# Mutations in a minibinder for a mimivirus 5-formyltetrahydrofolate cyclo-ligase

Target, 5-formyltetrahydrofolate cyclo-ligase from Mimivirus LCMiAC02: MYKNNIRTYMLNKRYEYTSDNIQKKSLLIKKILFKNFDFNKINIIHTFLPILQKNEINTKIIISTILHNYKHCKILIPKINFKNKTLDHYYYKDDKHLLQNKYGIDEPYNCEKYKKKHNINIILVPLLAFDKNGHRVGYGGGYYDKFMIYYPKSIKIGLSLEEPIQIIDINNHDIKLNFCITPKNLYKFD

Starting minibinder, 91 residues: MKAMTKKDMEKYFLKRAAFYKKNGISKYVVEFFKEYARLFGKFAASNGNEKKFEKFAKEFNKLKKKYKKAAKKNGKDGEEAWEEFEARFMI

Here is the predicted structure of the unmutated complex.
Amino acid sequence: MYKNNIRTYMLNKRYEYTSDNIQKKSLLIKKILFKNFDFNKINIIHTFLPILQKNEINTKIIISTILHNYKHCKILIPKINFKNKTLDHYYYKDDKHLLQNKYGIDEPYNCEKYKKKHNINIILVPLLAFDKNGHRVGYGGGYYDKFMIYYPKSIKIGLSLEEPIQIIDINNHDIKLNFCITPKNLYKFD
Amino acid sequence: MKAMTKKDMEKYFLKRAAFYKKNGISKYVVEFFKEYARLFGKFAASNGNEKKFEKFAKEFNKLKKKYKKAAKKNGKDGEEAWEEFEARFMI
Repeated sequence: MYKNNIRTYMLNKRYEYTSDNIQKKSLLIKKILFKNFDFNKINIIHTFLPILQKNEINTKIIISTILHNYKHCKILIPKINFKNKTLDHYYYKDDKHLLQNKYGIDEPYNCEKYKKKHNINIILVPLLAFDKNGHRVGYGGGYYDKFMIYYPKSIKIGLSLEEPIQIIDINNHDIKLNFCITPKNLYKFD
Repeated sequence: MKAMTKKDMEKYFLKRAAFYKKNGISKYVVEFFKEYARLFGKFAASNGNEKKFEKFAKEFNKLKKKYKKAAKKNGKDGEEAWEEFEARFMI
């Protein structure tokens, strides 16, 4: 399928899921993540936050597990800079330090800004679809590609509600995933 | 796992439209979500049926074009407006 058709299909398919489906799928993804990556060795992870009942993967359960079981691991969350069309990054503290903007997007509030001094071990990547070669279809705008190009050593782990599909119109300039986790499987890419 | 009903999806997107209206989001964005809600009410639960999805995708692309035209009437470039929409509302 072509990327524009994939975006349309996957955006609409995910809204067919109930909140219970999303929660169950999120728990399965969490289980696979912590089974296959040793968080005792991970110092900094970057994660996206779920947005306004969009039926996104609930990454807050991943954050909660790290905060309780891996207290040495620092967590980065993004803030969209709409003016520059980029992401700024902040250290996650707790839900009291999140403020919802007018779009329903949780943003860091009164959090320490990440200043690129420390390497990010893992970046959790939001996506609508991925292929067996590690290419992805995102939401558009290229925000994560602009972010990830500066972190070539970071392990890019896609989180997907769906199994992989074939993508016809791949862009060789887009950043490939190293791994992708579905509710059923962990996929590793060369 | 159970799919959401036609009524549930329509209700969900109408709630989003109301949320954006309350927060002062522009009228053409609010109208997009109202029309998107109707589209789900019409084509909800594709259930992997490619023919139903193709009809839905065709109607969605018409809605996308309508959004770009409305953004143009509000002084914005249509393609830029759609990119901003994706970043703000569908990220």

The site spanned a target helix bearing Thr8, Tyr9, Asn12 and Tyr15, nearby loops carrying Gln53, Lys54, Phe82, Lys102 and Tyr103, and Tyr143 on another helix. The starting binder's first helix reached from target Tyr15 to the Tyr103 loop. Its second and third helices laid aromatic side chains along the target's N-terminal helix, and its fourth met target Phe82, Tyr103 and Tyr143.

All structures and binding outcomes here were computed, and none was measured. Each variant was made from the baseline, the best design up to that point, and compared with it. Mutations always refer to binder residues.

## Glu86→Gln/Ile91→Leu

The Glu86→Gln/Ile91→Leu variant probably bound more strongly than the starting design, as modelled. In the fourth helix, Glu86 had only grazed target Arg7 and the Tyr139–Gly141 loop, whereas Gln86 hydrogen-bonded to the backbone of target Tyr139. An amide can donate a hydrogen bond where a carboxylate cannot, which may suit this loop.

At the C-terminus, Leu91 brushed target Ile51, Glu56 and Ile80, and the backbone hydrogen bonds from binder residues 90 and 91 to target Lys54 disappeared. Neither mutation was tested alone, and both entered the baseline.

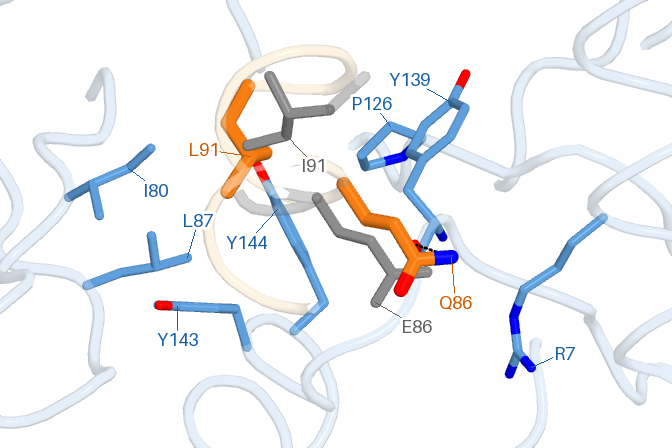
Ile91→Leu and Glu86→Gln, with the old binder laid onto the new pose, showing old side chains in gray, new ones in orange, and target residues including Arg7, Ile80 and Tyr139 in blue. These views use one predicted model apiece and draw its polar contacts as dashes; only those that persist from model to model count as bonds in the text.

## Met9→Leu/Tyr36→Phe/Ala57→Lys

In the model, Met9→Leu/Tyr36→Phe/Ala57→Lys appeared to compromise binding severely. Met9 had rested against target Tyr15, Tyr36 had hydrogen-bonded to target Asn12, and Ala57 had lain just within reach of target Asn5. Phenylalanine lacks the hydroxyl for that bond, and lysine adds bulk and charge, but the variant could not be placed reliably, so the cause stayed uncertain. The baseline was kept.

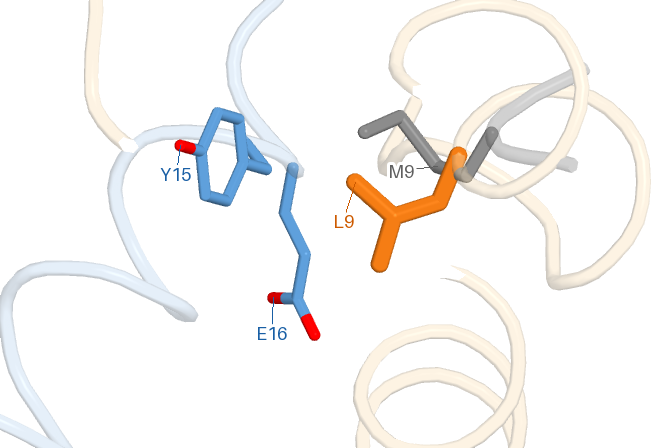
Met9→Leu beside target Tyr15 and Glu16, with the variant laid onto the earlier pose.

## Phe60→Asp/Met90→His

Binding-wise, the Phe60→Asp/Met90→His variant was predicted to be greatly impaired. Phe60, in the third helix, had covered target Thr8, and Met90, in the tail, had nestled against target Leu11 and Tyr139. No dependable pose emerged. Both mutations put polar groups where nonpolar side chains had packed, which plausibly made burial more costly. Neither was retained.

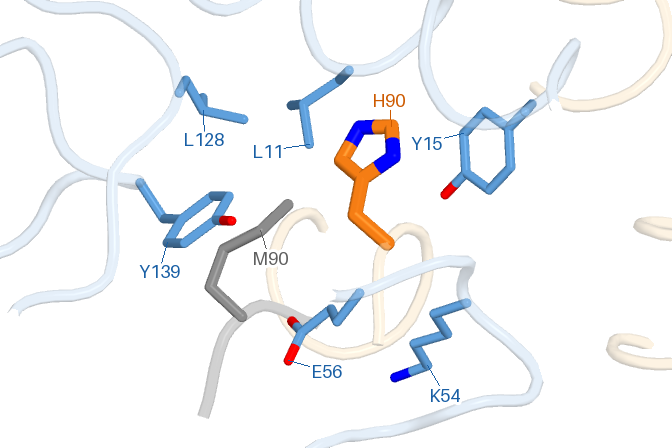
Met90→His laid onto the earlier pose, near target Leu11, Lys54 and Tyr139.

## Arg16→Met/Phe40→Tyr

According to the prediction, the Arg16→Met/Phe40→Tyr variant bound the target better than the baseline. Arg16, in the first helix, had hydrogen-bonded to target Tyr15 but also pressed against the like-charged target Lys54. Met16 made no lasting contact. In the second helix, Tyr40 preserved the ring's packing against target Asn12 and Tyr15 and added a hydrogen bond to the Asn12 backbone.

Elsewhere, binder Asn23 traded packing against target Lys102 for a bond to its backbone. Binder Glu83 and Phe85 met target Phe82 and Tyr103, respectively, while Gln86 lost its bond to target Tyr139. The added hydroxyl, relief of charge repulsion, or both could explain the gain. Both mutations were carried forward.

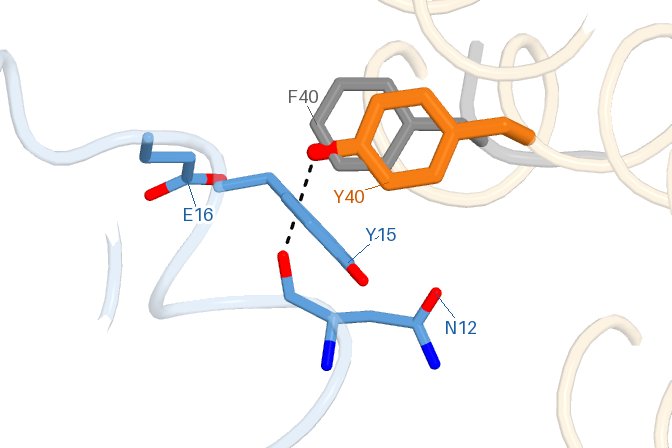
Phe40→Tyr with target Asn12, Tyr15 and Glu16.

## Tyr12→Leu/Asn47→Tyr

Tyr12→Leu/Asn47→Tyr seemed to diminish predicted affinity sharply. Tyr12, in the first helix, had leaned on target Tyr15, while Asn47, in the loop after the second helix, had no regular partner. The variant had no trustworthy pose. Leucine may have been a poor substitute for a broad aromatic face, though this pair alone could not assign blame. The baseline stood.

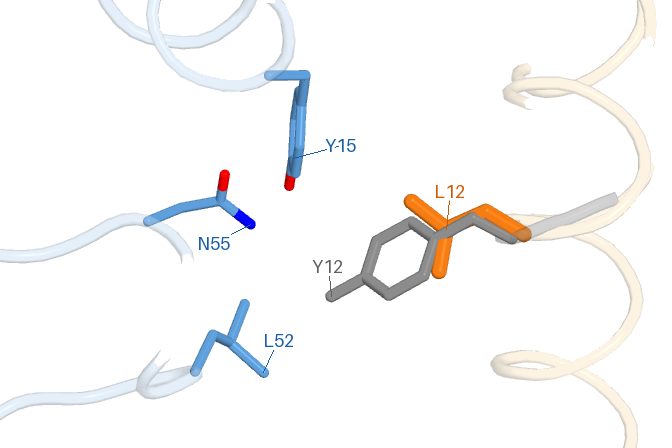
Tyr12→Leu laid onto the earlier pose, with target Tyr15, Leu52 and Asn55.

## Tyr12→Leu/Ala87→Val

The computed verdict on Tyr12→Leu/Ala87→Val was greatly reduced binding. The ring against target Tyr15 was removed again, and Ala87, which had fitted against target Phe82 and Tyr143, became a branched residue less suited to a helix. The complex was too uncertain to read contacts from, although the repeat cast suspicion on Leu12. Both mutations were dropped.

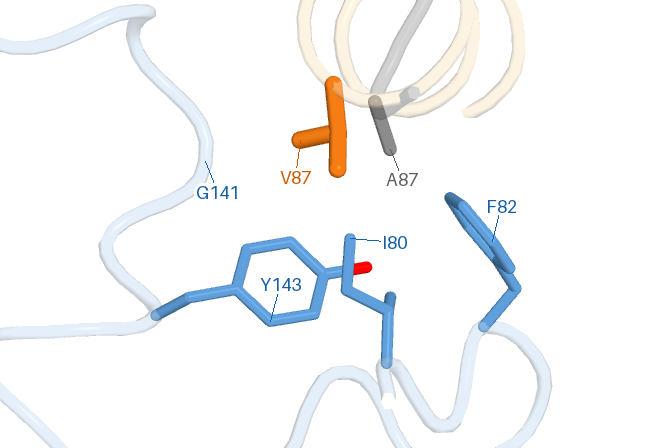
Ala87→Val among target Ile80, Phe82, Gly141 and Tyr143.

## Met16→Arg/Asn47→Tyr/Ala87→Val

As modelled, the Met16→Arg/Asn47→Tyr/Ala87→Val variant probably bound less strongly. Arg16 recovered its hydrogen bond to target Tyr15, and Tyr47 reached target Tyr9, Lys13 and Glu16. Val87 stayed against target Tyr143 but exchanged Phe82 for Ile80.

The binder shifted, and its Glu83 and Glu84 left target Phe82 as Arg88 moved onto it. Binder Phe53 lost target Asn5, while binder Glu80 formed a salt bridge with target Lys85. The larger valine may have unsettled the fourth helix, but such mixed gains and losses gave no clear explanation. The variant was set aside.

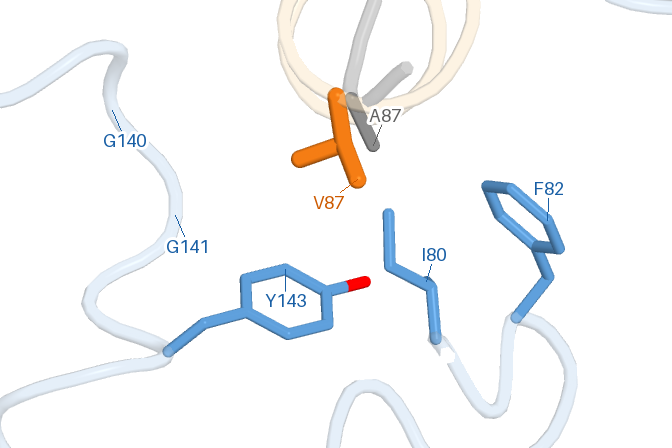
Ala87→Val with target Ile80, Phe82, Gly140, Gly141 and Tyr143.

## Asn47→Tyr/Gly48→Lys/Glu50→Pro

Per the computation, Asn47→Tyr/Gly48→Lys/Glu50→Pro appeared to weaken binding greatly. None of the original residues had held a stable contact. Tyr47 now lay against target Tyr9 and Glu16 and hydrogen-bonded to the latter, while Lys48 and Pro50 found no consistent partner. However, binder Tyr40 came off target Tyr15, and binder Phe43 came off target Lys13.

Replacing a flexible loop glycine and putting proline near the start of the third helix may have distorted the turn supporting those rings. The baseline did not change.

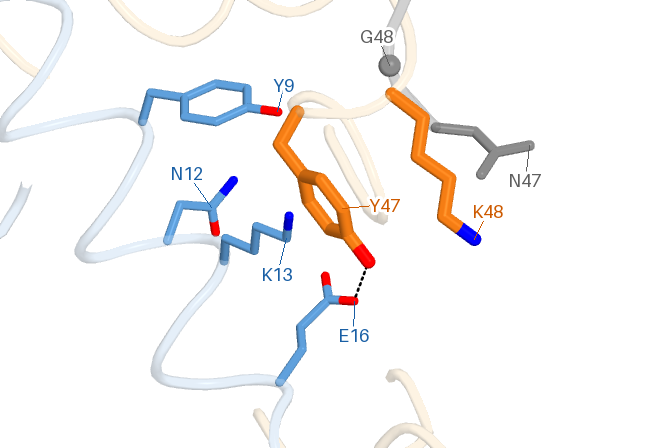
Asn47→Tyr and Gly48→Lys near target Tyr9, Asn12, Lys13 and Glu16, with the old binder laid onto the new pose.

## Met4→Phe/Phe19→Pro/Phe56→Trp

In predicted binding, the Met4→Phe/Phe19→Pro/Phe56→Trp variant was badly impaired. Met4 had skimmed target Tyr15 and Glu16, Phe19 had covered target Gly104, and Phe56 had sat against target Thr8 and Asn12. No reliable arrangement was found. Proline could have disrupted the first helix, and tryptophan could have crowded the target helix, but the effects were not separated. None was kept.

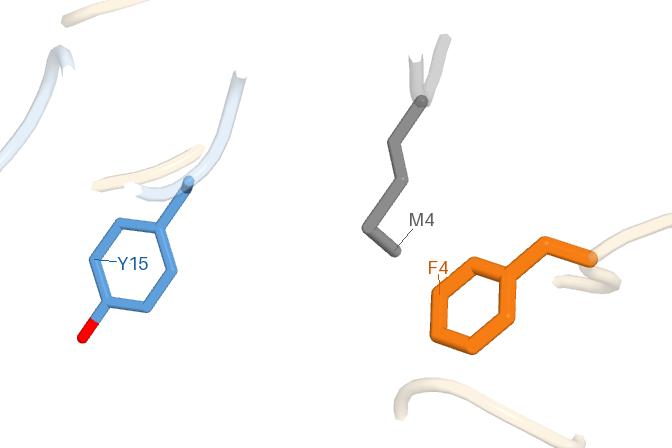
Met4→Phe beside target Tyr15, with the variant laid onto the earlier pose.

## Tyr12→Leu/Phe89→Leu

Tyr12→Leu/Phe89→Leu seemed to lower modelled affinity drastically. Phe89, in the fourth helix, had no persistent target contact in this baseline, so the only steady contact directly at stake was that of Tyr12 with target Tyr15. The pose was unresolved. This again suggested a need for the ring at position 12, though Phe89 might have supported the binder's fold. The baseline remained.

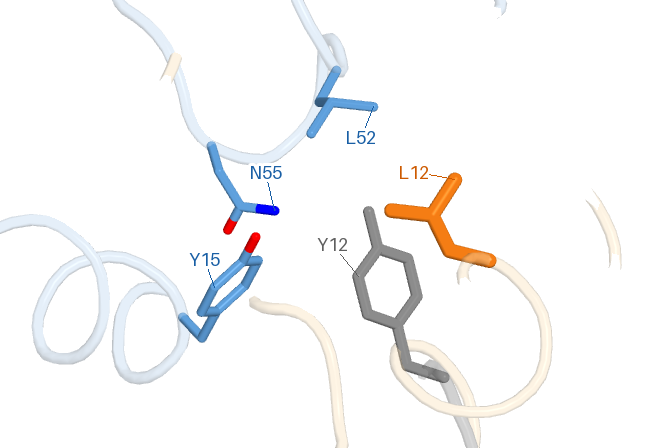
Tyr12→Leu near target Tyr15, Leu52 and Asn55, with the variant laid onto the earlier pose.

## Tyr12→Leu/Ile25→Leu/Phe89→Leu

The predicted verdict on Tyr12→Leu/Ile25→Leu/Phe89→Leu was far weaker binding. This variant repeated the previous pair and also changed loop residue Ile25, which had tucked against target Lys102 and Tyr103. Moving its side-chain branch did not restore a credible pose, and its own effect could not be judged against that background. All three were discarded.

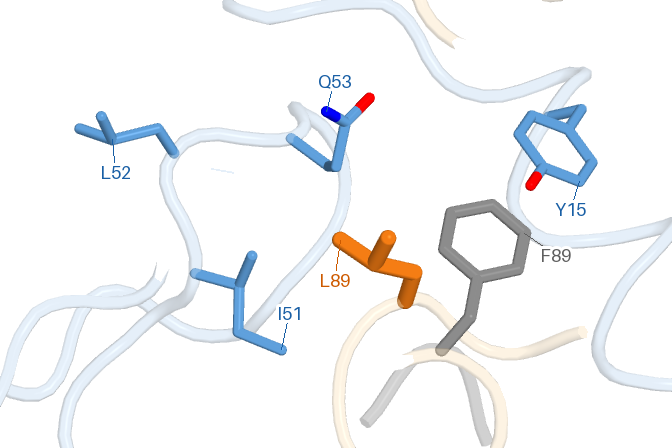
Phe89→Leu with target Tyr15, Ile51, Leu52 and Gln53.

## Lys2→Asn/Ala57→Asp

The Lys2→Asn/Ala57→Asp variant was expected to bind far less strongly. Lys2 had made only glancing contact with target Thr18, as had Ala57 with target Asn5 and Thr8. These light contacts did not explain why the variant lacked a convincing pose. Both charged replacements at position 57 occurred in heavily weakened variants, so charge or bulk may fit poorly there, although neither was isolated. The baseline was retained.

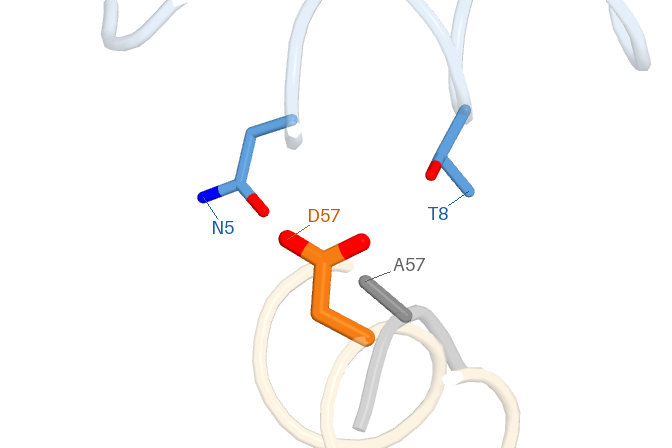
Ala57→Asp laid onto the earlier pose, beside target Asn5 and Thr8.

## Met1→Phe/Glu83→Asp/Glu84→Gly

In the prediction, Met1→Phe/Glu83→Asp/Glu84→Gly appeared to compromise binding heavily. Met1 had brushed target Thr18 and Asp20, and Phe1 found no steady partner. Asp83 kept the contact with target Phe82 and added a salt bridge to target Lys85. Gly84, however, scarcely reached target Phe82 and Tyr103, against which Glu84 had packed.

The pose moved, bringing binder Glu80 to target Phe82, Lys102 and Tyr103. Meanwhile, binder Tyr40 lost its bond to target Asn12 and its packing against Tyr15, and binder Phe43 left target Tyr9. Glycine may have loosened the fourth helix, and the new salt bridges apparently did not compensate. Nothing was carried forward.

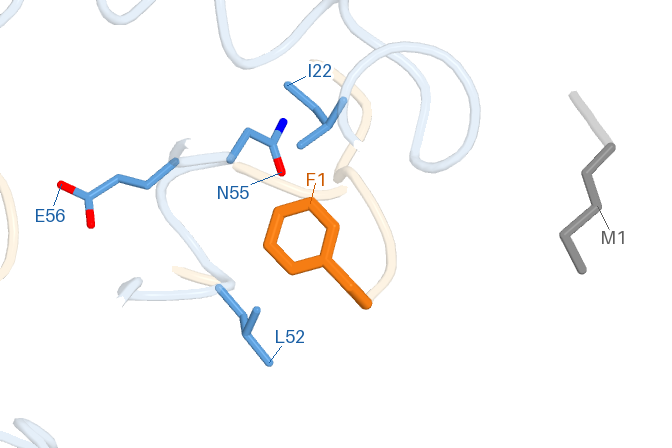
Met1→Phe with target Ile22, Leu52, Asn55 and Glu56, the old binder laid onto the new pose.

## Met16→Arg/Ala44→Gly/Asn47→Tyr

Binding-wise, the Met16→Arg/Ala44→Gly/Asn47→Tyr variant was predicted to be greatly improved. All three positions had lacked steady contacts. Arg16 now hydrogen-bonded to target Tyr15, and the backbones of Gly44 and Tyr47 bonded to target Asn12. Tyr47 also packed against target Tyr9, Lys13 and Glu16 and hydrogen-bonded to Glu16.

As the pose shifted, binder Tyr36 and Tyr40 gave up their hydrogen bonds to target Asn12. Binder Ala3 settled against target Glu16, and Met4 met target Tyr15 while pairing its backbone with that of Glu16.

Arg16 and Tyr47 had fared worse on this same baseline when combined with Val87, so the difference lay in adding Gly44, keeping Ala87, or both. Glycine's flexibility may have let the loop close around target Asn12. All three mutations entered the baseline.

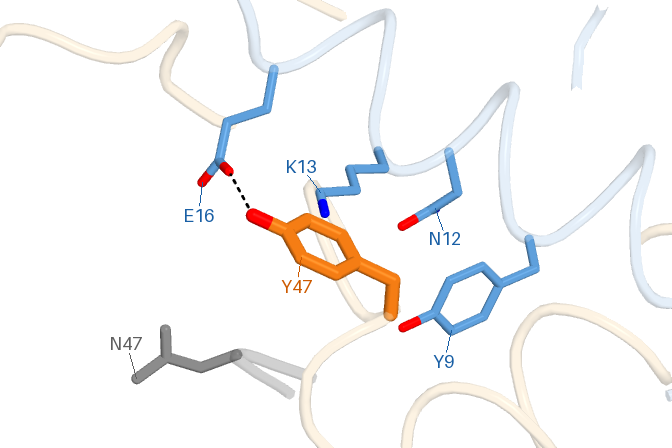
Asn47→Tyr with target Tyr9, Asn12, Lys13 and Glu16, the old binder laid onto the new pose.

## Arg16→Asn/Asn23→Asp

According to the prediction, the Arg16→Asn/Asn23→Asp variant bound far worse than the baseline. Arg16 had bonded to target Tyr15, and Asn23 had rested on target Lys102 and bonded to its backbone. The variant could not be positioned with confidence. Asn16 may have been too short, and aspartate lacks the amide donor of Asn23. Because methionine had been tolerated at position 16 earlier, losing arginine was not necessarily the cause. Neither mutation was kept.

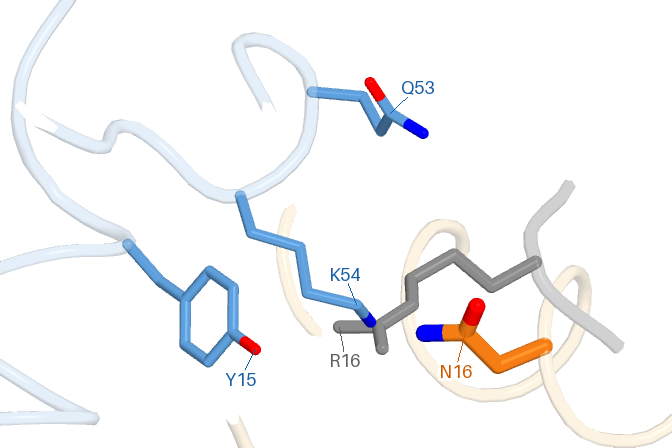
Arg16→Asn with target Tyr15, Gln53 and Lys54.

## Phe13→Trp/Arg88→Asn

Phe13→Trp/Arg88→Asn seemed to cut computed affinity steeply. Trp13 still met target Tyr15, but binder Met4, Tyr12 and Arg16 lost their packing or hydrogen bond there, suggesting that the larger ring displaced its neighbours. Asn88 retained target Phe82 but lost the packing and hydrogen bond that arginine had made with target Tyr103. A new backbone bond from binder Phe89 to target Lys54 apparently did not offset this, and the baseline stood.

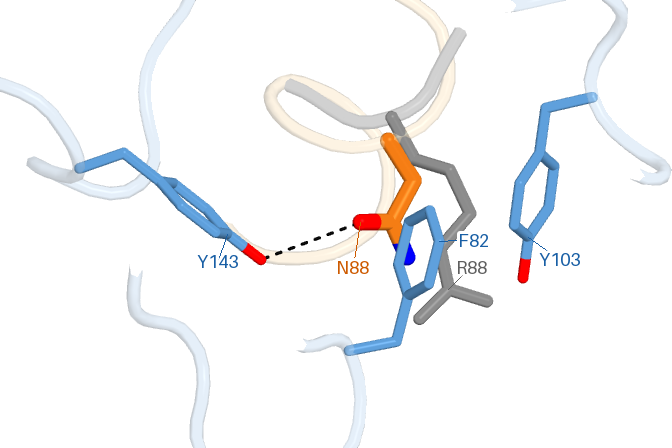
Arg88→Asn with target Phe82, Tyr103 and Tyr143.

## The final design and what the predictions favored

The best design carried Phe40→Tyr/Ala44→Gly/Asn47→Tyr/Glu86→Gln/Ile91→Leu, with position 16 back at its original arginine. It was predicted to bind far better than the start, and its interface was modelled with confidence.

Final sequence: MKAMTKKDMEKYFLKRAAFYKKNGISKYVVEFFKEYARLYGKFGASYGNEKKFEKFAKEFNKLKKKYKKAAKKNGKDGEEAWEEFQARFML

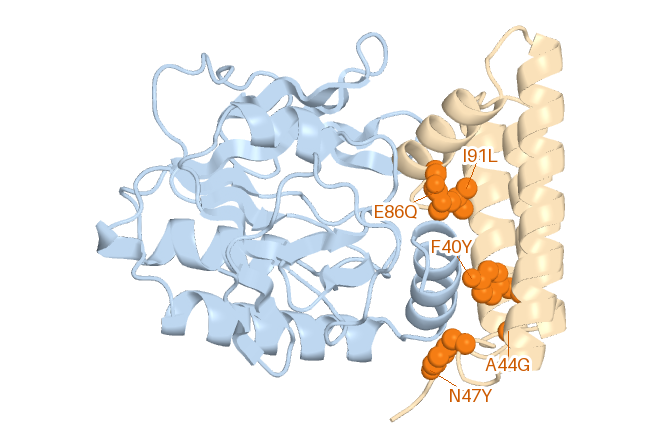
The whole final complex, with the target in pale blue, the binder in pale orange and side chains that differ from the start as orange spheres.

The predictions favored a binder that enclosed the target's N-terminal helix. Target Tyr15 was surrounded by aromatic rings at binder positions 12, 13 and 40, along with Met4 and a hydrogen bond from Arg16. A binder loop with Gly44, Ser46 and Tyr47 bonded to target Asn12, its tyrosine reaching target Tyr9, Lys13 and Glu16. Binder phenylalanines 53, 56 and 60 covered target Thr8.

Across the site, the favored binder held the target's Lys102–Gly104 stretch with Phe19, Tyr20, Ile25 and a neutral amide at 23. It placed a small alanine at 87 against target Tyr143, a long arginine at 88 across target Phe82 and Tyr103, and nonpolar Met90 against target Ile51 and Tyr139.

The predictions most consistently disfavored variants with leucine at 12. They also went against those with polar replacements at 60 and 90, charge at 57, extra bulk at 13 or 87, a shorter side chain at 88, or new proline or glycine within helices. Every mutation was tested alongside others, so these individual preferences remain inferences.